Side-chain swaps in a minibinder against a YbjN domain-containing protein

The binding site on this YbjN domain-containing protein, from the TACK group of archaea, poses a mixed chemical problem. Its strands expose nonpolar and aromatic side chains among polar ones, while the adjoining loops are acidic. A binder has to cover the greasy surface and also accommodate the charged and hydrogen-bonding groups around it. The binder here is a helical miniprotein of 71 residues. All structures and outcomes described are computed, not measured.

Target sequence: MSPDPMDEIESYLSEMGVKYQRGEGYFASLWKIGEGSYMVAVLVGEEWITITTNIVDRERLRDDIDFYKALLNVHYALAEVRYHLDDEGNLGASTTIPISGLNKESFSSRFDSVLFAIDYFLNSIAPKFGIEVS

Starting binder sequence: QKLSREEVLELVDKELGVDSFEEYINSLVEGSDMHRIYKSIIDDAVEQEDEESSKGFIKILKILYKREQAQ

The two are predicted to dock like this:
């Protein structure tokens, strides 16, 4: 029987020096990047771990085809994370790890990739399209 | 500014677009996984020191609720 994924992830977060709060089936980690605050959630399901965050609420986005094309183009270069729109149109970033593939390397790489996606959006994408993120 | 429990529940209702999430929780089988998870997240949101932190937990709640509804 494999170790409890929640206990494994907690050890990884601790080893990474990440500040977090453990809940039932999830971890929450608050990150202050630039002028904004970003809650990075680690959601532990039966088959998948999801690491996800909201970056920009829909009311701050413009319905701009060039913006959405740019996001798709960036995905050509991204290996471990994607930007997404949720069902209400809010923009975030996320990645998944199958429970069967969970280890320190896969978790830390995927967690760091979500932080990278926030930073890249704020410094490279948002300024190009005049998007206020905070 | 720290939110009261009632203020947190109002934000949850608004964020999820439901009349009363608390009544939804009360309709779940007592002791079921989702019953415990939703109560835990709400308690965590209430315990936060400021509104922004509380909203972070409410967004986690929203993700889990939408996943449950999609099943």

At the start, binder helix 4 lays F57, I60, I63 and L64 across a patch formed by target Y26, A28, M39, A41 and L43. Its lysines K59, K62 and K66 pair with target D57, D87 and E88, and its R67 hydrogen-bonds to target T50. Binder helix 3 runs past target E24 and Y26. Each step alters the running best and is compared with it.

Step 1 makes the swap D33S in helix 3, and the ranking is essentially unchanged. Neither aspartate nor serine keeps a lasting contact with the target. A hydrogen bond appears elsewhere, between binder E52 and target S37, without evident benefit. The starting design remains the running best.

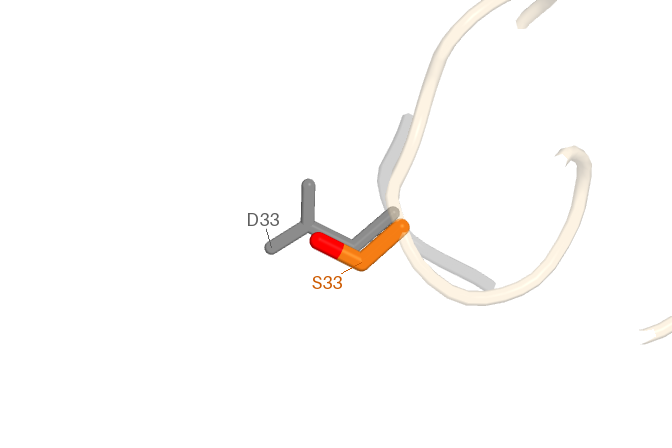
D33S, with the old side chain in gray and the new one in orange; target residues, blue in close-ups, are too distant to be drawn here. Only one of the repeated predictions is pictured each time, with dashes for its possible hydrogen bonds; some don't hold up in repeat predictions, and the text doesn't count them.

Step 2, K59R in helix 4, is predicted to strengthen binding. The lysine forms a salt bridge with target D57, and arginine keeps that bridge while also resting against target N54. Its broad guanidinium group may fit this polar edge better than the lysine amine does. K59R is carried forward.

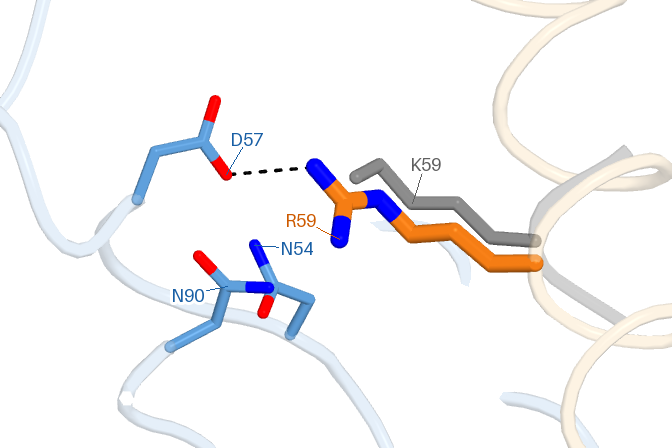
K59R beside target N54, D57 and N90.

Step 3 combines E15Y in helix 1 with R59K, and the pair ranks lower. Tyrosine removes a negative charge close to target E88 but finds no stable partner. The restored lysine only grazes target N54 and here lacks the bridge to target D57. Undoing the previous gain could account for the decline, so the effect of E15Y itself is uncertain. Neither swap is kept.

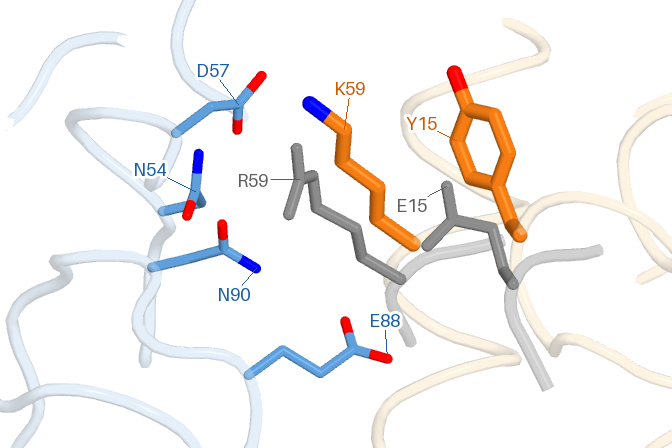
R59K and E15Y, with target N54, D57, E88 and N90.

In step 4, R67Y near the end of helix 4, predicted affinity falls sharply. Arginine hydrogen-bonds to target T50, whereas the tyrosine variant cannot be placed on the target with confidence. A rigid ring may be unable to reproduce the reach and bonding geometry of arginine, though there is no reliable structure to check this against. The binder keeps R67.

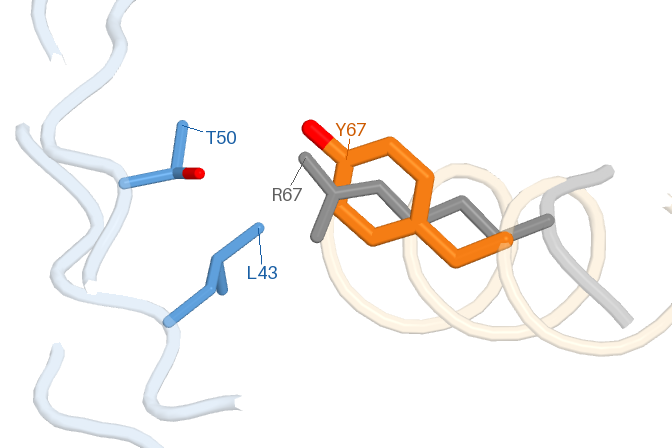
R67Y near target L43 and T50.

Step 5 introduces E47Q in helix 3 and leaves predicted binding about level. The glutamate only brushes target Q21, and the glutamine has no persistent contact. Charge at this peripheral position appears to matter little, and the swap is not retained.

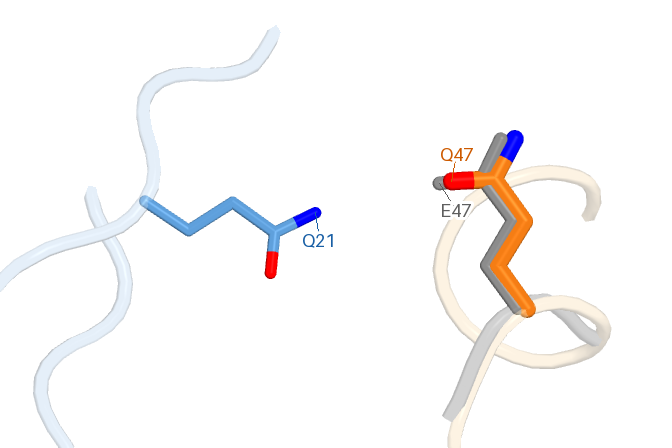
E47Q with target Q21.

Step 6, F57W in helix 4, is predicted to weaken binding greatly. Phenylalanine lies against target Q21, Y26, A28 and M39, and with tryptophan no dependable binding arrangement emerges. The larger indole plausibly exceeds the room among these residues. Binder F57 stays.

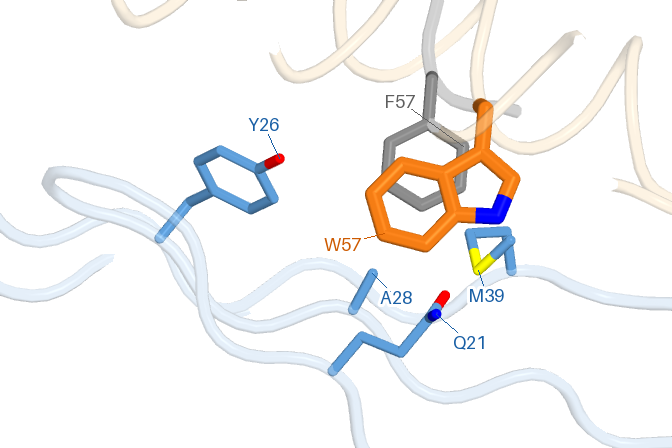
F57W among target Q21, Y26, A28 and M39.

With I60L in helix 4, the step 7 variant underperforms in silico. Both side chains touch target Y26, but leucine trades the contact with target A41 for one with L43, and binder I63 loses its own contact with that leucine. Because isoleucine and leucine are the same size, the cost probably comes from shape: moving the branch point seems to disturb the neighboring packing. The swap is dropped.

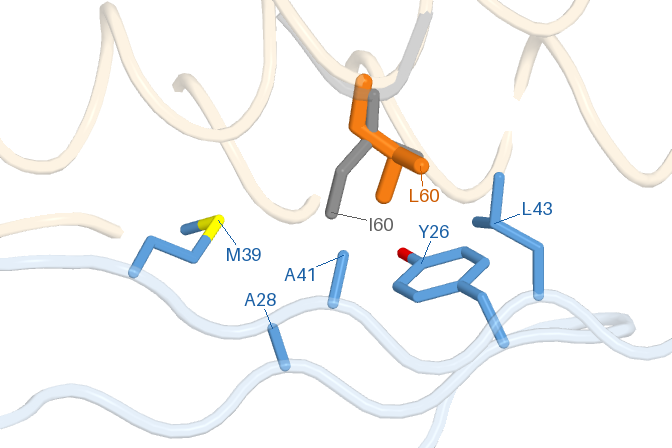
I60L with target Y26, A28, M39, A41 and L43.

Step 8 places I41M in helix 3, and the design is predicted to bind worse. Methionine sits against target Y26 just as isoleucine does, and binder I60 even adds a contact with target A28. The contacts do not explain the loss, although ordering a more flexible side chain may carry a cost. The running best keeps I41.

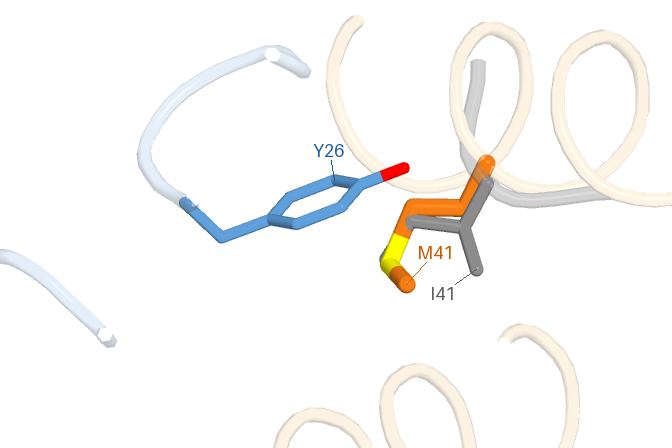
I41M next to target Y26.

Step 9, R59H, ranks about even with the running best. Histidine preserves the contact with target N54 but gives up the salt bridge to target D57. Meanwhile, binder E52 hydrogen-bonds to target S37 and binder I60 reaches target A28. Either the bridge is worth little or these gains offset it. Arginine remains in place.

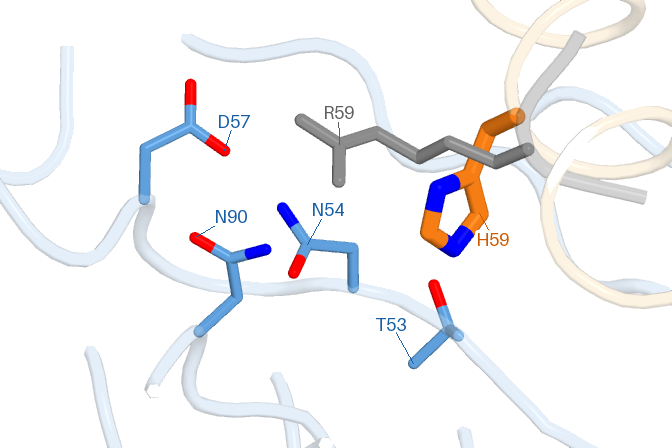
R59H with target T53, N54, D57 and N90.

Step 10 makes the swap R59T, and predicted affinity hardly moves. The short threonine loses both target N54 and D57. Elsewhere, binder I60 gains target A28 and M39, binder L64 meets target L43, and binder E15 no longer sits near the like charge of target E88. Since histidine and threonine both match arginine, a positive charge seems dispensable here, and the contacts do not fully explain why lysine ranks lower. The running best is unchanged.

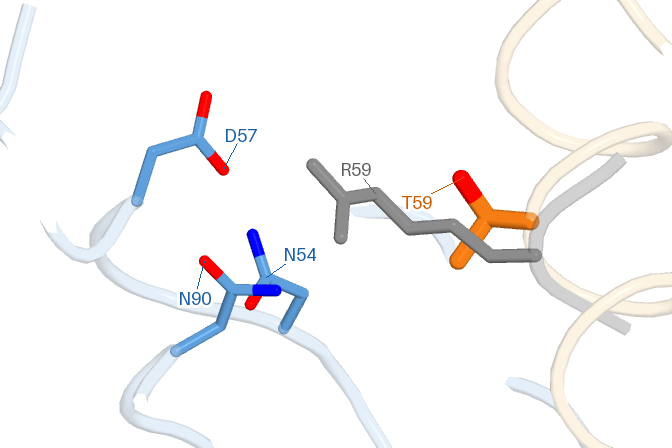
R59T with target N54, D57 and N90.

In step 11, F57V, predicted affinity rises. Valine retains only target M39 from the ring's former partners, giving up Q21, Y26 and A28, and binder D44 loses a hydrogen bond to target Q21. These losses offer no explanation for the gain. One possibility is that a compact nonpolar residue lets helix 4 settle more comfortably on the strands. This variant becomes the running best.

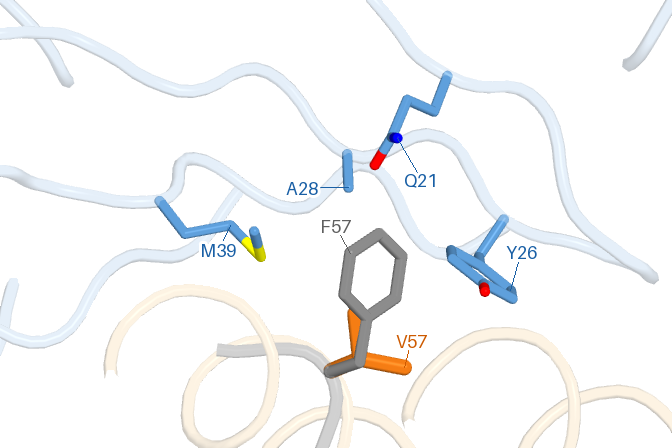
F57V among target Q21, Y26, A28 and M39.

Step 12 pairs R36Y in helix 3 with I60F in helix 4 and ranks far lower. Beforehand, binder R36 forms a salt bridge with target E24, and binder I60 nestles among target Y26, A41 and L43. Afterward, the model of the complex is too uncertain to read. A lost charge pair, a ring crowding the center of the interface, or both could be responsible. Both swaps are discarded.

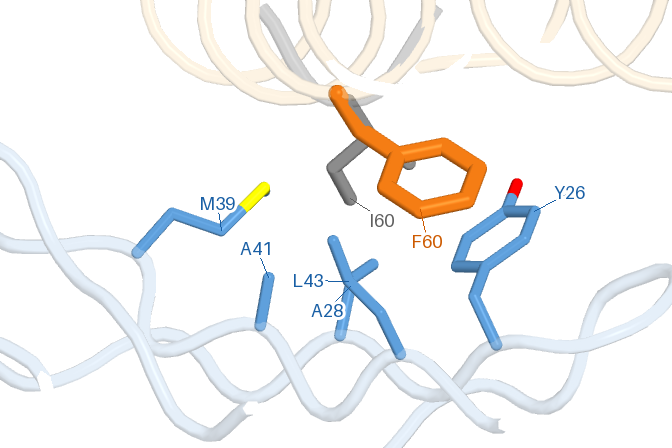
I60F, with the variant laid onto the earlier design's pose, beside target Y26, A28, M39, A41 and L43.

Step 13 pairs V57F with L64F, both in helix 4, and outperforms the running best in silico. The restored binder F57 covers target Y26 and A28 as well as M39. Binder F64 reaches target Y26 and L43, where leucine has no consistent contact. Helix 3 also engages target E24, with R36 and I37 leaning on it and S40 hydrogen-bonding to its backbone. This design differs from that of step 2 only by L64F, yet outranks the valine variant that surpassed it, so L64F is favorable when binder position 57 is phenylalanine. The larger side chain probably spans a gap that leucine fills poorly. Both swaps are carried forward.

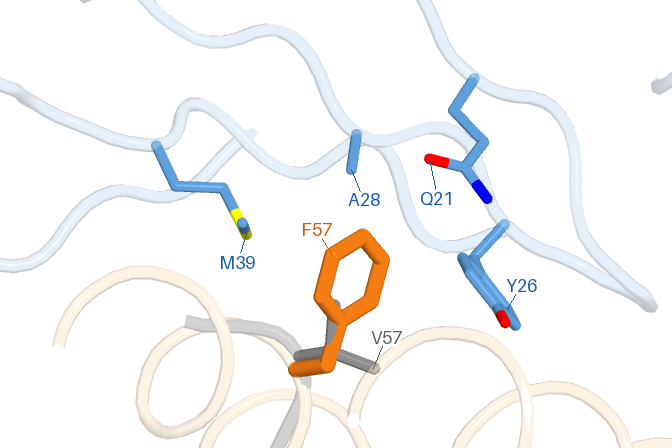
V57F with target Q21, Y26, A28 and M39.

After S53V in helix 4, the step 14 design is predicted to bind better. Serine makes only glancing contact with target M39, whereas valine rests on target L30. Binder D44 also closes on target Q21, and binder I60 on target M39. Exchanging a hydroxyl for a small branched hydrocarbon likely extends the buried nonpolar surface. S53V joins the running best.

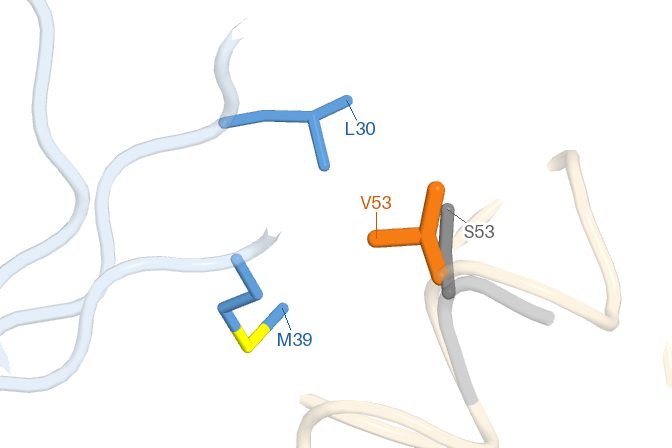
S53V beside target L30 and M39.

Step 15, G17K in a binder loop, makes no appreciable difference to the ranking. Glycine has no regular partner, while lysine forms a salt bridge with target E88, and binder I60 loses touch with target M39. A charge pair at the rim may earn little because water already solvates both groups well. The swap is not adopted.

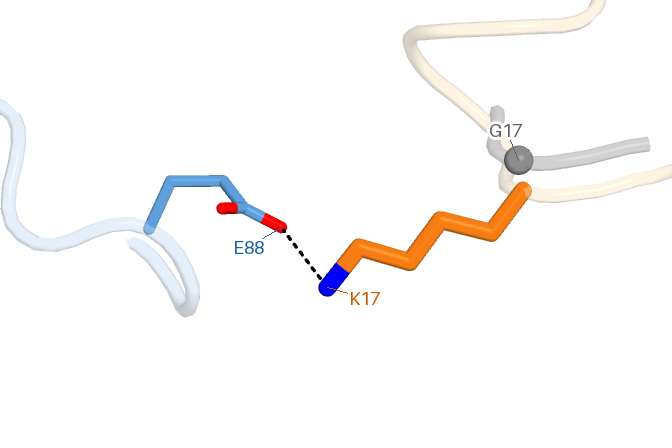
G17K with target E88.

Step 16 introduces F57M and is predicted to weaken binding. Methionine keeps target Q21 but lets go of Y26, A28 and M39. Binder I37 parts from target E24, and binder S40 loses backbone-mediated hydrogen bonds with target E24 and Y26. A new hydrogen bond from binder Q48 to target Q21 and a contact between binder I60 and target A28 apparently do not compensate. A flexible chain may support this region less well than a ring, and phenylalanine is retained.

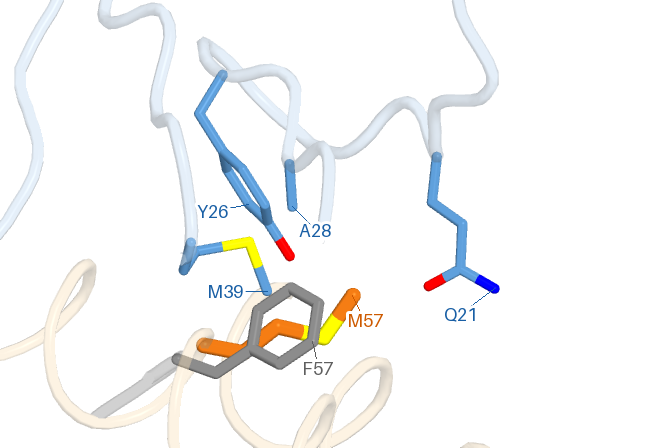
F57M among target Q21, Y26, A28 and M39.

Step 17 combines I41V and D44E in helix 3, and predicted affinity falls steeply. Valine still touches target Y26 but lacks the backbone hydrogen bond that binder I41 makes to it. Glutamate keeps the contacts with target Q21 but loses aspartate's hydrogen bond to target Y26. Binder R36 and S40 also lose contacts with target E24. Each swap changes size by just one carbon, which suggests that this polar network depends on exact spacing, but their shares of the loss cannot be separated. Neither is kept.

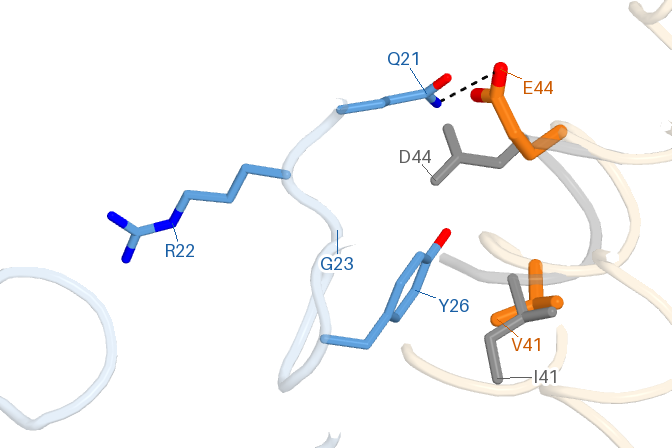
D44E and I41V, with target Q21, R22, G23 and Y26.

The step 18 variant, F57R, underperforms in silico by a wide margin. Arginine hydrogen-bonds to target Q21 and Y26 and lies along the tyrosine, but no longer covers target A28 and M39. Binder I60 gains target L43, while binder S40 loses its hydrogen bonds to target E24 and Y26. The new bonds probably cannot repay the cost of placing a charge over nonpolar surface and unsettling helix 3. The swap is rejected.

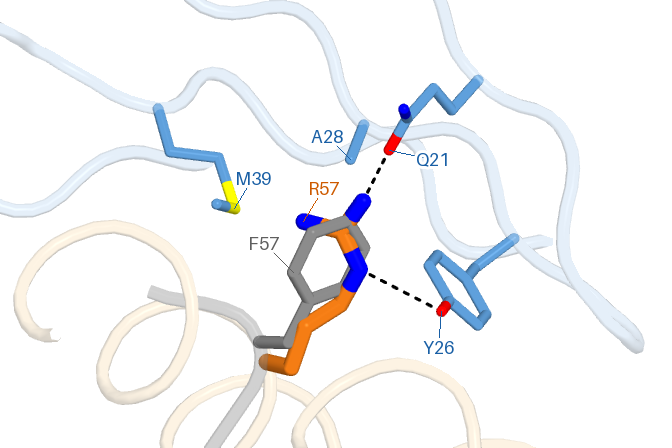
F57R among target Q21, Y26, A28 and M39.

The best design overall is that of step 14, which differs from the start by S53V, K59R and L64F. It ranks far higher than the starting design, and its interface is predicted with confidence.

Final binder sequence: QKLSREEVLELVDKELGVDSFEEYINSLVEGSDMHRIYKSIIDDAVEQEDEEVSKGFIRILKIFYKREQAQ

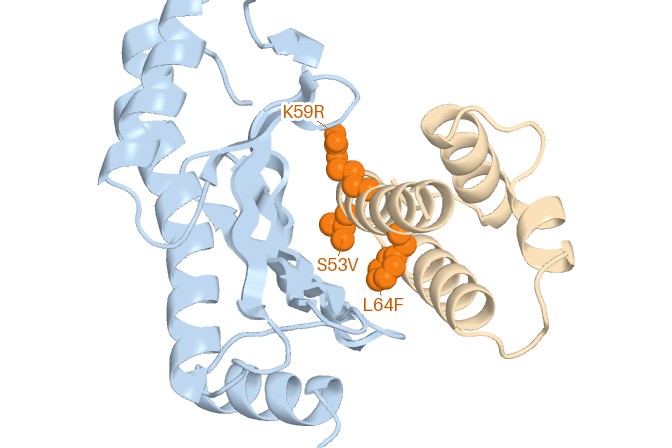
The whole final complex, with the target in pale blue, the binder in pale orange and the side chains that differ from the start as orange spheres.

The predictions favor a binder whose helix 4 presents a closely fitted nonpolar face to the target's strands. That means valine at 53 against target L30, isoleucine at 60 over target Y26, M39 and A41, and phenylalanine at 64 across target Y26 and L43. Binder position 57 suits phenylalanine or valine; valine ranks higher alongside L64 but is untested alongside F64. On helix 3, the predictions favor keeping I41 and D44 which, with S40, form a hydrogen-bond network around target Q21, E24 and Y26.

At the polar rim, the predictions favor arginine over tyrosine at binder position 67, facing target T50. Position 59 does about equally well with arginine, histidine or threonine, and less well with lysine. Charge changes at binder positions 17, 33 and 47 bring no predicted benefit. The swaps to avoid are tryptophan, arginine or methionine at 57, leucine at 60, methionine at 41, and the combinations R36Y with I60F and I41V with D44E. Around target Y26, the modelled interface depends on the exact shape of each side chain, and even a chemically conservative swap can lower predicted affinity.